The surface covered here belongs to an S9 family peptidase from an Acidobacteriota bacterium. It is largely two stretches of β-strand, greasy in places and rich in aromatic side chains at one end, with charged residues nearby. The binder is a 79-residue miniprotein that lays a short strand of its own along this surface and braces it with a helix. Both the structures and the verdicts on binding come from computer models, not from experiments, so read every effect as a prediction.

Target sequence: MLARAPGAKHELLQLPTGAGESRTISTGDVLAQYAYFLPDSRHILEVGSESKHGLRLWIQDSDGGKPQPISPEGAMVRRRQCISPDGKQIAARDPEGKISVYPVAGGKPIAVPHTEVGEEPVQWTADGKSVLVGKREVPARVYVLNIASGDRKLMQTFMPADPTGLFGNSSPTFSSELKSYVYSYQRITSDLYIVDGLK

Starting binder, the first template: SQERIEELYKEGLRKAKEKHPEEADLLGEDNLHLEVPGNTILIPVAGIDESDPKADEKYAFKAKVIEEFIKLLEEARKQ

Predicted starting complex, target first:
Amino acid sequence: MLARAPGAKHELLQLPTGAGESRTISTGDVLAQYAYFLPDSRHILEVGSESKHGLRLWIQDSDGGKPQPISPEGAMVRRRQCISPDGKQIAARDPEGKISVYPVAGGKPIAVPHTEVGEEPVQWTADGKSVLVGKREVPARVYVLNIASGDRKLMQTFMPADPTGLFGNSSPTFSSELKSYVYSYQRITSDLYIVDGLK
Amino acid sequence: SQERIEELYKEGLRKAKEKHPEEADLLGEDNLHLEVPGNTILIPVAGIDESDPKADEKYAFKAKVIEEFIKLLEEARKQ
Repeated sequence: MLARAPGAKHELLQLPTGAGESRTISTGDVLAQYAYFLPDSRHILEVGSESKHGLRLWIQDSDGGKPQPISPEGAMVRRRQCISPDGKQIAARDPEGKISVYPVAGGKPIAVPHTEVGEEPVQWTADGKSVLVGKREVPARVYVLNIASGDRKLMQTFMPADPTGLFGNSSPTFSSELKSYVYSYQRITSDLYIVDGLK
Repeated sequence: SQERIEELYKEGLRKAKEKHPEEADLLGEDNLHLEVPGNTILIPVAGIDESDPKADEKYAFKAKVIEEFIKLLEEARKQ
């Protein structure tokens, strides 16, 4: 039985997909709502709270470290693709409802210029210089947002039948069509293909 | 694949609801979160808003869902 008295909820469960052993990872005083391995497969980004406090972002060494906060209360990440390709930056919705970049090492966040309240970070571009953003609405417009300049370029407009769960993790079955399109966009731009609205 | 693992987790939820009908309304599919990086599955055991007045009940039921999921995962591994 995995579940125990209240102390067990301060854990992450790590299971193998095939052969191997399961283990638990203590999150100390943090109740993790979401958890994502960084690209190094050792550090974990957690969205969680301490007792009587709001959610914030934490980084934990899965081999026995306690989680360390890297954001104020109110920051939120809903997708692992909001971890930069090099694993050093987290694009997150900040406490004011805009988008900020939080260093994994801690320290001062970077408020991304020209973000709008209600925008969700979707995914970093492969070069780590931009983040795709969009709102849960119909039509759903996705922009490529340069982190340093705040420059915005419309990538694509989608007409989802139901915007609930779009760009987030409220359903683990987040539309596979959107995931496939974002992946295809990166290949198109790499092949010097000219598509109006995607450059 | 993550989609296959996620479907087993949802089936675990369905089986737990069948075995515990009085608790069936505590969690839905939208309350399930896991990540499958490579050959590893990572599940935050709580995954529940602690301020929810039913948080302890939801946590306890989630443990039953995870138990069913592990059984399904082991069955799938044997195939």

In the template, binder residues Ile41 and Ile43 pair through their backbones with target Leu15 and Leu13. Binder Leu42 and Pro44 face the target's second strand, from Ala32 to Phe37. Binder Glu35 forms a salt bridge with target Arg80, and helix 2 rests on target Leu15. Each trial makes one mutation in the current template, which changes only when a mutation is predicted to bind better.

## Trial 1: Ile70Ala

Binder residue 70 sits on helix 2. What happens when its isoleucine is cut back to alanine?

Result: Ile70Ala is predicted to destabilize the complex, so the template stays. Ile70 packs against target Leu2 and Leu15, while Ala70 has no steady contact with the target. The likely reason is size: alanine is too small to replace the lost hydrophobic contact.

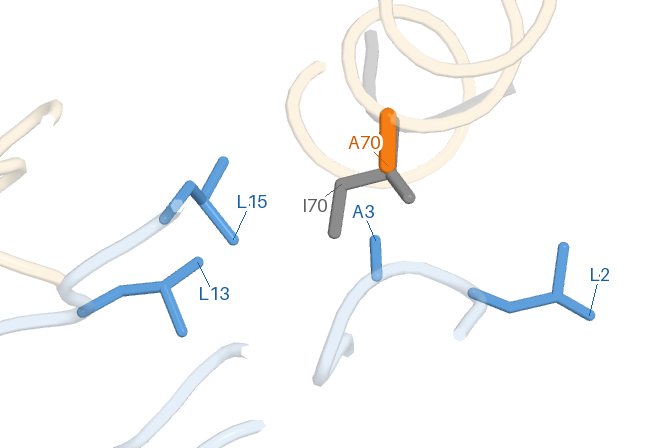
Ile70Ala, with the old side chain in gray, the new one in orange, and target residues Leu2, Ala3, Leu13 and Leu15 in blue. These views use one predicted model apiece and draw its polar contacts as dashes; the text goes by what most predictions agree on, which may be fewer bonds.

## Trial 2: Ala63Tyr

Ala63, also on helix 2, has no steady contact with the target. Does a large aromatic side chain help here?

Result: The mutation leaves the predicted binding about the same, and the template is kept. Tyr63 does reach the target, packing on Arg4 and Ala8 and hydrogen bonding to Glu11. Elsewhere, however, binder His33, Ile43 and Pro44 each lose a packing contact, which may offset the gain.

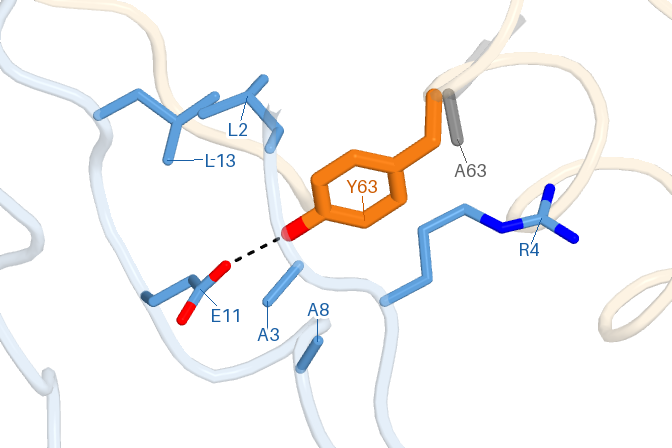
Ala63Tyr, shown with target residues Leu2, Ala3, Arg4, Ala8, Glu11 and Leu13.

## Trial 3: Ile43Lys

Ile43 lies in the binder's strand. Can a long, charged side chain take its place?

Result: The modelled interaction gets much weaker, and the template is unchanged. Ile43 pairs with target Leu13 through its backbone and packs on the same residue. With Lys43 the model gives no trustworthy placement, so no new contacts can be read. A charge set against leucine is a probable cause.

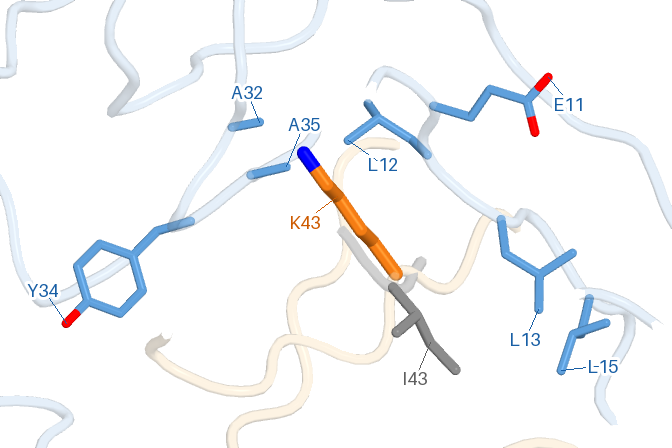
Ile43Lys, laid onto the earlier design's pose, with target residues Glu11, Leu12, Leu13, Leu15, Ala32, Tyr34 and Ala35.

## Trial 4: Glu50Lys

Glu50 sits in a loop beyond the strand. What does reversing its charge do?

Result: A predicted loss follows, and the mutation is not carried forward. Glu50 makes a salt bridge with target Lys9 and packs on target Leu31. Lys50 keeps Leu31, adds Ser49, and its side chain hydrogen bonds to the backbone of target Glu50 and His53. These gains seem not to repay the lost salt bridge, perhaps because two lysines repel each other.

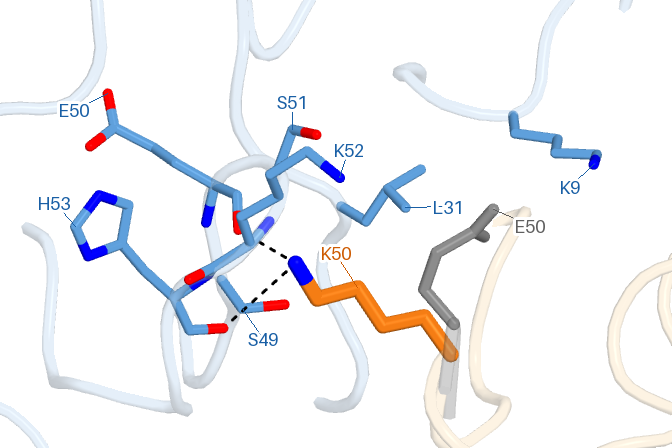
Glu50Lys, shown with target residues Lys9, Leu31, Ser49, Glu50, Ser51, Lys52 and His53.

## Trial 5: Ile70Lys

Back at helix position 70, does a long side chain with a charged tip serve better than a short one?

Result: The mutant is predicted to bind worse than the template, which remains in place. Lys70 still packs on target Leu15 but gives up Leu2. Length alone appears insufficient; a charged side chain is a poor match for leucines.

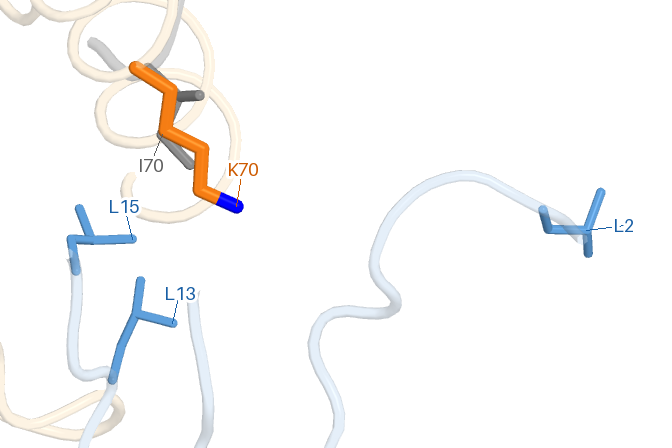
Ile70Lys, shown with target residues Leu2, Leu13 and Leu15.

## Trial 6: Ile41Arg

Ile41 is another strand residue. How does the interface take an arginine there?

Result: The modelled interface deteriorates severely, and the template stands. Ile41 pairs with target Leu15 through its backbone and packs on Leu15 and Thr17. Arg41 yields no reliable pose, so its contacts are unknown. Arginine's bulk and charge probably suit this spot badly.

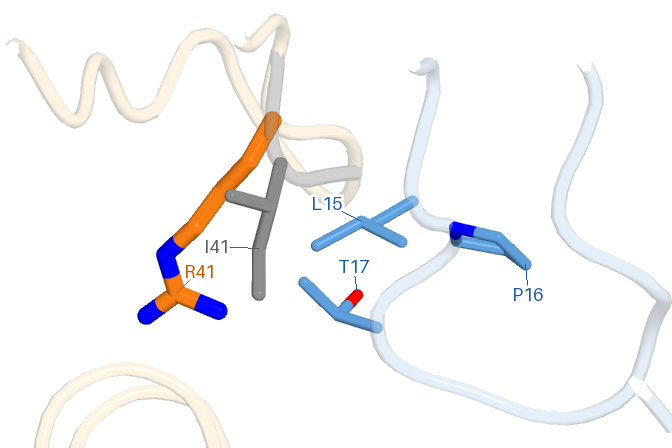
Ile41Arg, shown with target residues Leu15, Pro16 and Thr17.

## Trial 7: Ile66Phe

Ile66 is on helix 2, at the margin of the interface. Is there room for a phenylalanine?

Result: Ile66Phe is predicted to destabilize the complex, leaving the template as it was. Ile66 has only a marginal contact with target Leu13, and the model cannot place the Phe66 version with confidence. The contacts therefore do not explain the loss.

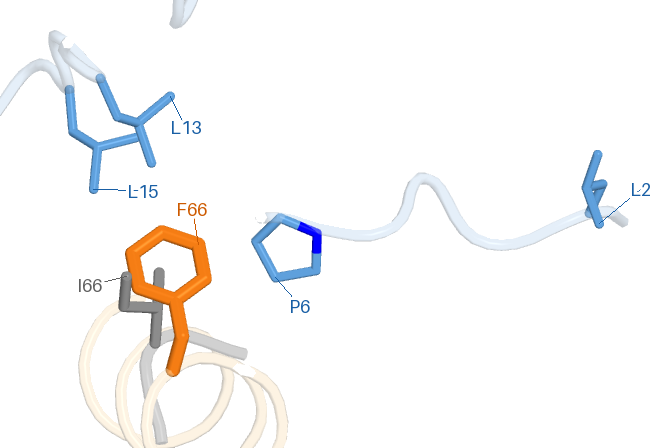
Ile66Phe, shown with target residues Leu2, Pro6, Leu13 and Leu15.

## Trial 8: His33Phe

His33 lies in the loop before the strand. What if its ring becomes a fully hydrophobic one?

Result: The mutant is predicted to bind better, and Phe33 enters the template. His33 packs on target Tyr34 and Tyr36; Phe33 keeps both and adds Ala35 and Asn169. Binder Arg77 also gains contacts with target Pro16, although Glu50 loses its salt bridge with Lys9. A nonpolar aromatic ring plausibly suits this tyrosine-rich patch.

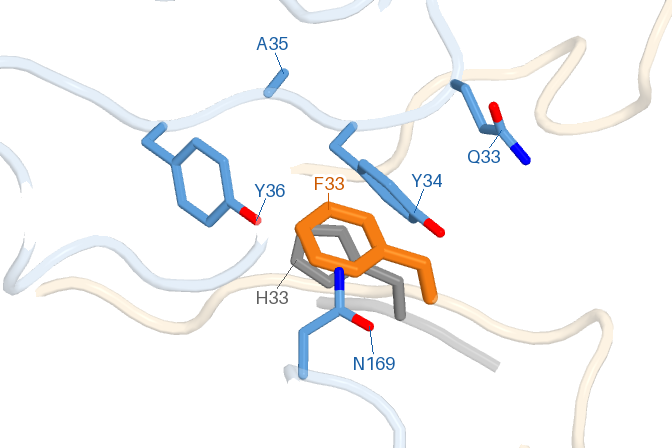
His33Phe, shown with target residues Gln33, Tyr34, Ala35, Tyr36 and Asn169.

## Trial 9: Glu35Lys

Glu35 sits two residues along the same loop. What does a positive charge do here?

Result: There is a large predicted loss, and the template keeps Glu35. That residue packs on target Tyr36 and Arg80 and forms a salt bridge with Arg80. No dependable pose emerges for Lys35. Repulsion between lysine and Arg80 is a reasonable explanation.

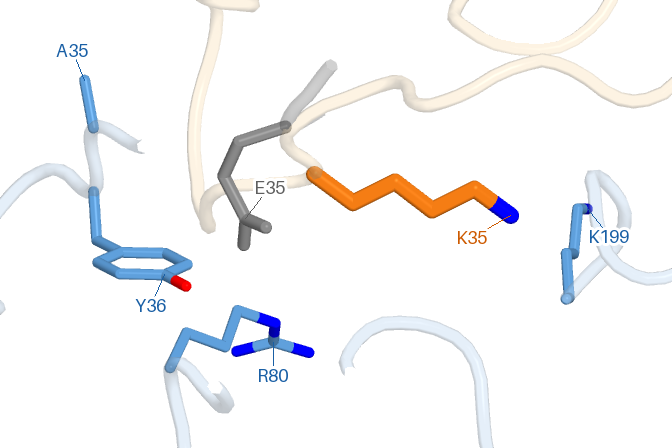
Glu35Lys, shown with target residues Ala35, Tyr36, Arg80 and Lys199.

## Trial 10: Asn39Asp

Asn39 is the loop residue just before the strand. Does exchanging its amide for an acid matter?

Result: The predicted binding barely moves, and the template keeps asparagine. Both residues make the same hydrogen bonds to target Thr17, and they make them through the backbone. That probably explains why the side chain matters little.

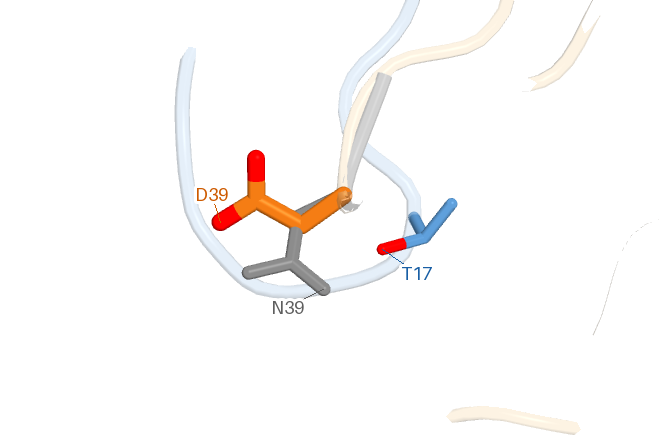
Asn39Asp, shown with target residue Thr17.

## Trial 11: Ile41Leu

Leucine is as greasy as isoleucine and equal in size, but branches differently. Is it an acceptable substitute at strand position 41?

Result: The modelled interaction becomes far weaker, so Ile41 stays. Leu41 keeps the backbone pairing with target Leu15 and the packing on Leu15 and Thr17. Binder Arg77 loses its packing on target Pro16, while binder Leu42 gains Ile44. Such small shifts do not account for so large a drop.

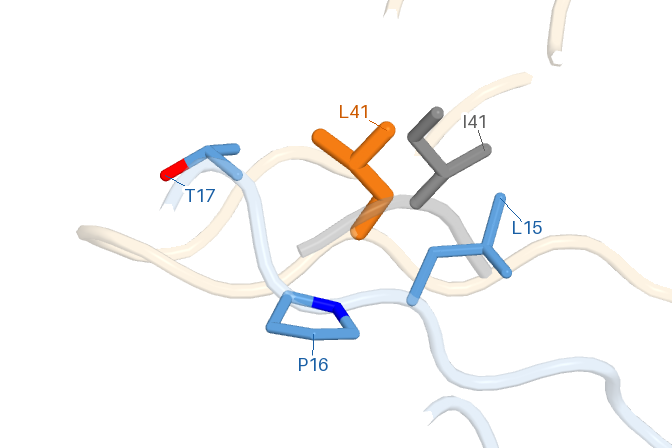
Ile41Leu, shown with target residues Leu15, Pro16 and Thr17.

## Trial 12: Ile43Leu

Does the same exchange fare any differently at strand position 43?

Result: Ile43Leu is predicted to destabilize the complex strongly, and the template holds. Leu43 keeps the backbone pairing with target Leu13 and even packs on it. Farther away, binder Phe33 loses target Ala35 and Tyr36, and Pro44 loses Ala32. Those losses may contribute, but the contacts do not show why the effect is so large.

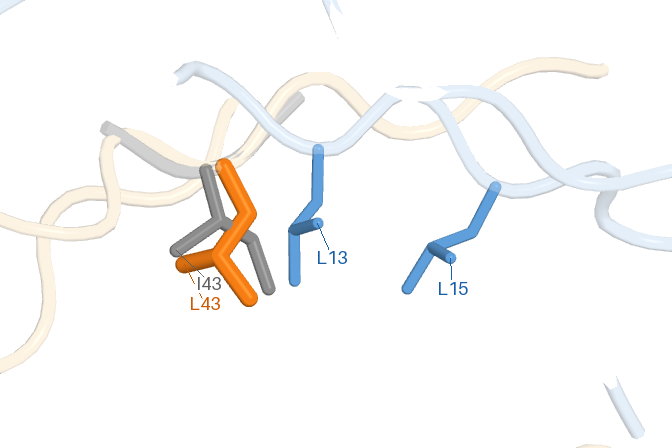
Ile43Leu, shown with target residues Leu13 and Leu15.

## Trial 13: Glu35Asp

Aspartate keeps the negative charge of Glu35 on a shorter side chain. Is that shortening harmful, neutral or useful?

Result: The modelled interface improves, and Asp35 joins Phe33 in the template. The salt bridge with target Arg80 and the packing on Tyr36 remain, though packing on Arg80 is lost. The Asp35 side chain also hydrogen bonds to the backbone of target Phe37. That added bond, with the charge retained, may account for the gain.

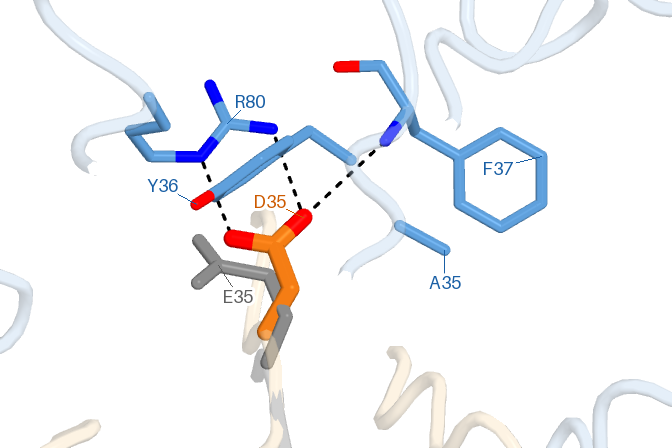
Glu35Asp, shown with target residues Ala35, Tyr36, Phe37 and Arg80.

## Trial 14: Leu34Glu

Leu34 lies between the two loop positions already changed and has no steady contact with the target. Is it free to become an acid?

Result: It is predicted to bind far worse as glutamate, and the template retains Leu34. The model offers no confident pose for the mutant. Since Leu34 touches nothing steadily on the target, the contacts leave this result unexplained.

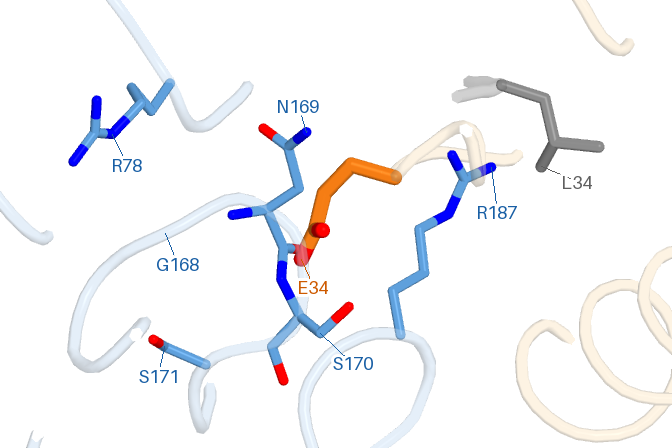
Leu34Glu, laid onto the earlier design's pose, with target residues Arg78, Gly168, Asn169, Ser170, Ser171 and Arg187.

## Trial 15: Val45Leu

Val45 comes just after the strand. What does a slightly larger hydrophobic side chain do?

Result: Val45Leu is predicted to stabilize the complex, and it is carried forward. Val45 packs on target Glu11 and pairs with it through the backbone. Leu45 keeps both contacts and also packs on Ala8 and Leu13. The extra reach probably outweighs the loss of the backbone bond between binder Gly47 and target Ala32.

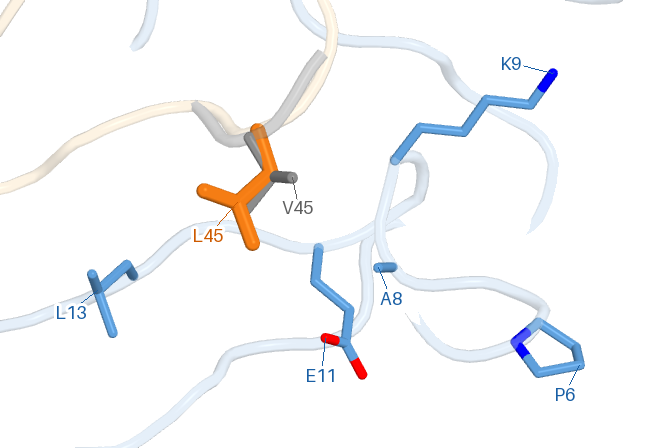
Val45Leu, shown with target residues Pro6, Ala8, Lys9, Glu11 and Leu13.

## Trial 16: Asp35Trp

Position 35 neighbours target Tyr36 and Arg80. Can a large aromatic side chain replace the acid?

Result: The predicted loss is large, and Asp35 remains. Trp35 still packs on target Tyr36 and Arg80, but the salt bridge with Arg80 and the hydrogen bond to the Phe37 backbone disappear. Tryptophan carries no charge to pair with arginine, which likely matters more here than surface area.

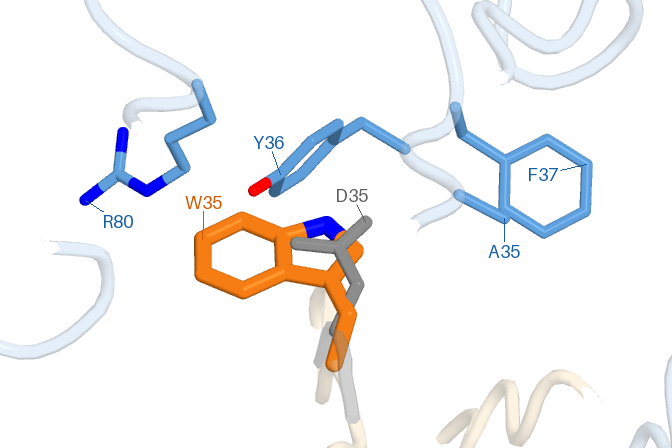
Asp35Trp, shown with target residues Ala35, Tyr36, Phe37 and Arg80.

## What this target wants from a binder

The best design carries His33Phe, Glu35Asp and Val45Leu, and is predicted to bind far better than the starting one.

Final binder sequence: SQERIEELYKEGLRKAKEKHPEEADLLGEDNLFLDVPGNTILIPLAGIDESDPKADEKYAFKAKVIEEFIKLLEEARKQ

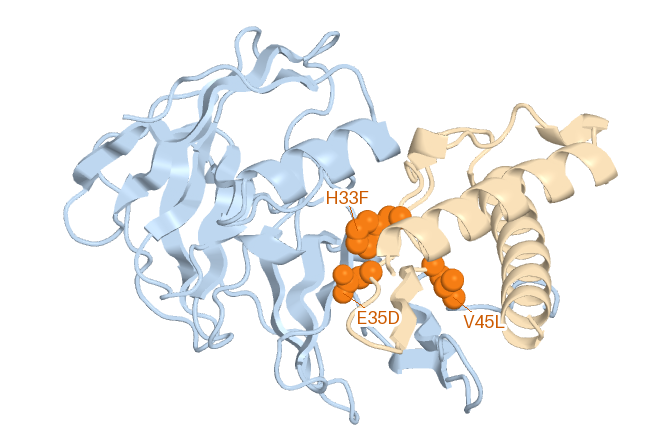
The whole final complex, with the target in pale blue, the binder in pale orange, and the side chains that differ from the start as orange spheres.

The predictions favor a binder strand that pairs with target Leu13 and Leu15 and carries isoleucine at positions 41 and 43. Charged replacements and even leucine are predicted to cost a great deal there, for reasons the contacts only partly reveal. Position 33 favors an aromatic, nonpolar ring against Tyr34 and Tyr36. Position 35 calls for an acid facing Arg80, with aspartate preferred to glutamate; lysine and tryptophan are both disfavored. Position 45 benefits from leucine's reach towards Ala8 and Leu13.

At the edges, position 70 favors a hydrophobic side chain of isoleucine's size over alanine or lysine, and position 50 favors glutamate near Lys9 over lysine. Positions 39 and 63 appear tolerant of the single change tried at each. Leu34 and Ile66 are best left alone, although the contacts do not say why. Leu42 and Pro44 make broad contacts with the second target strand but are never mutated, so their importance is only inferred.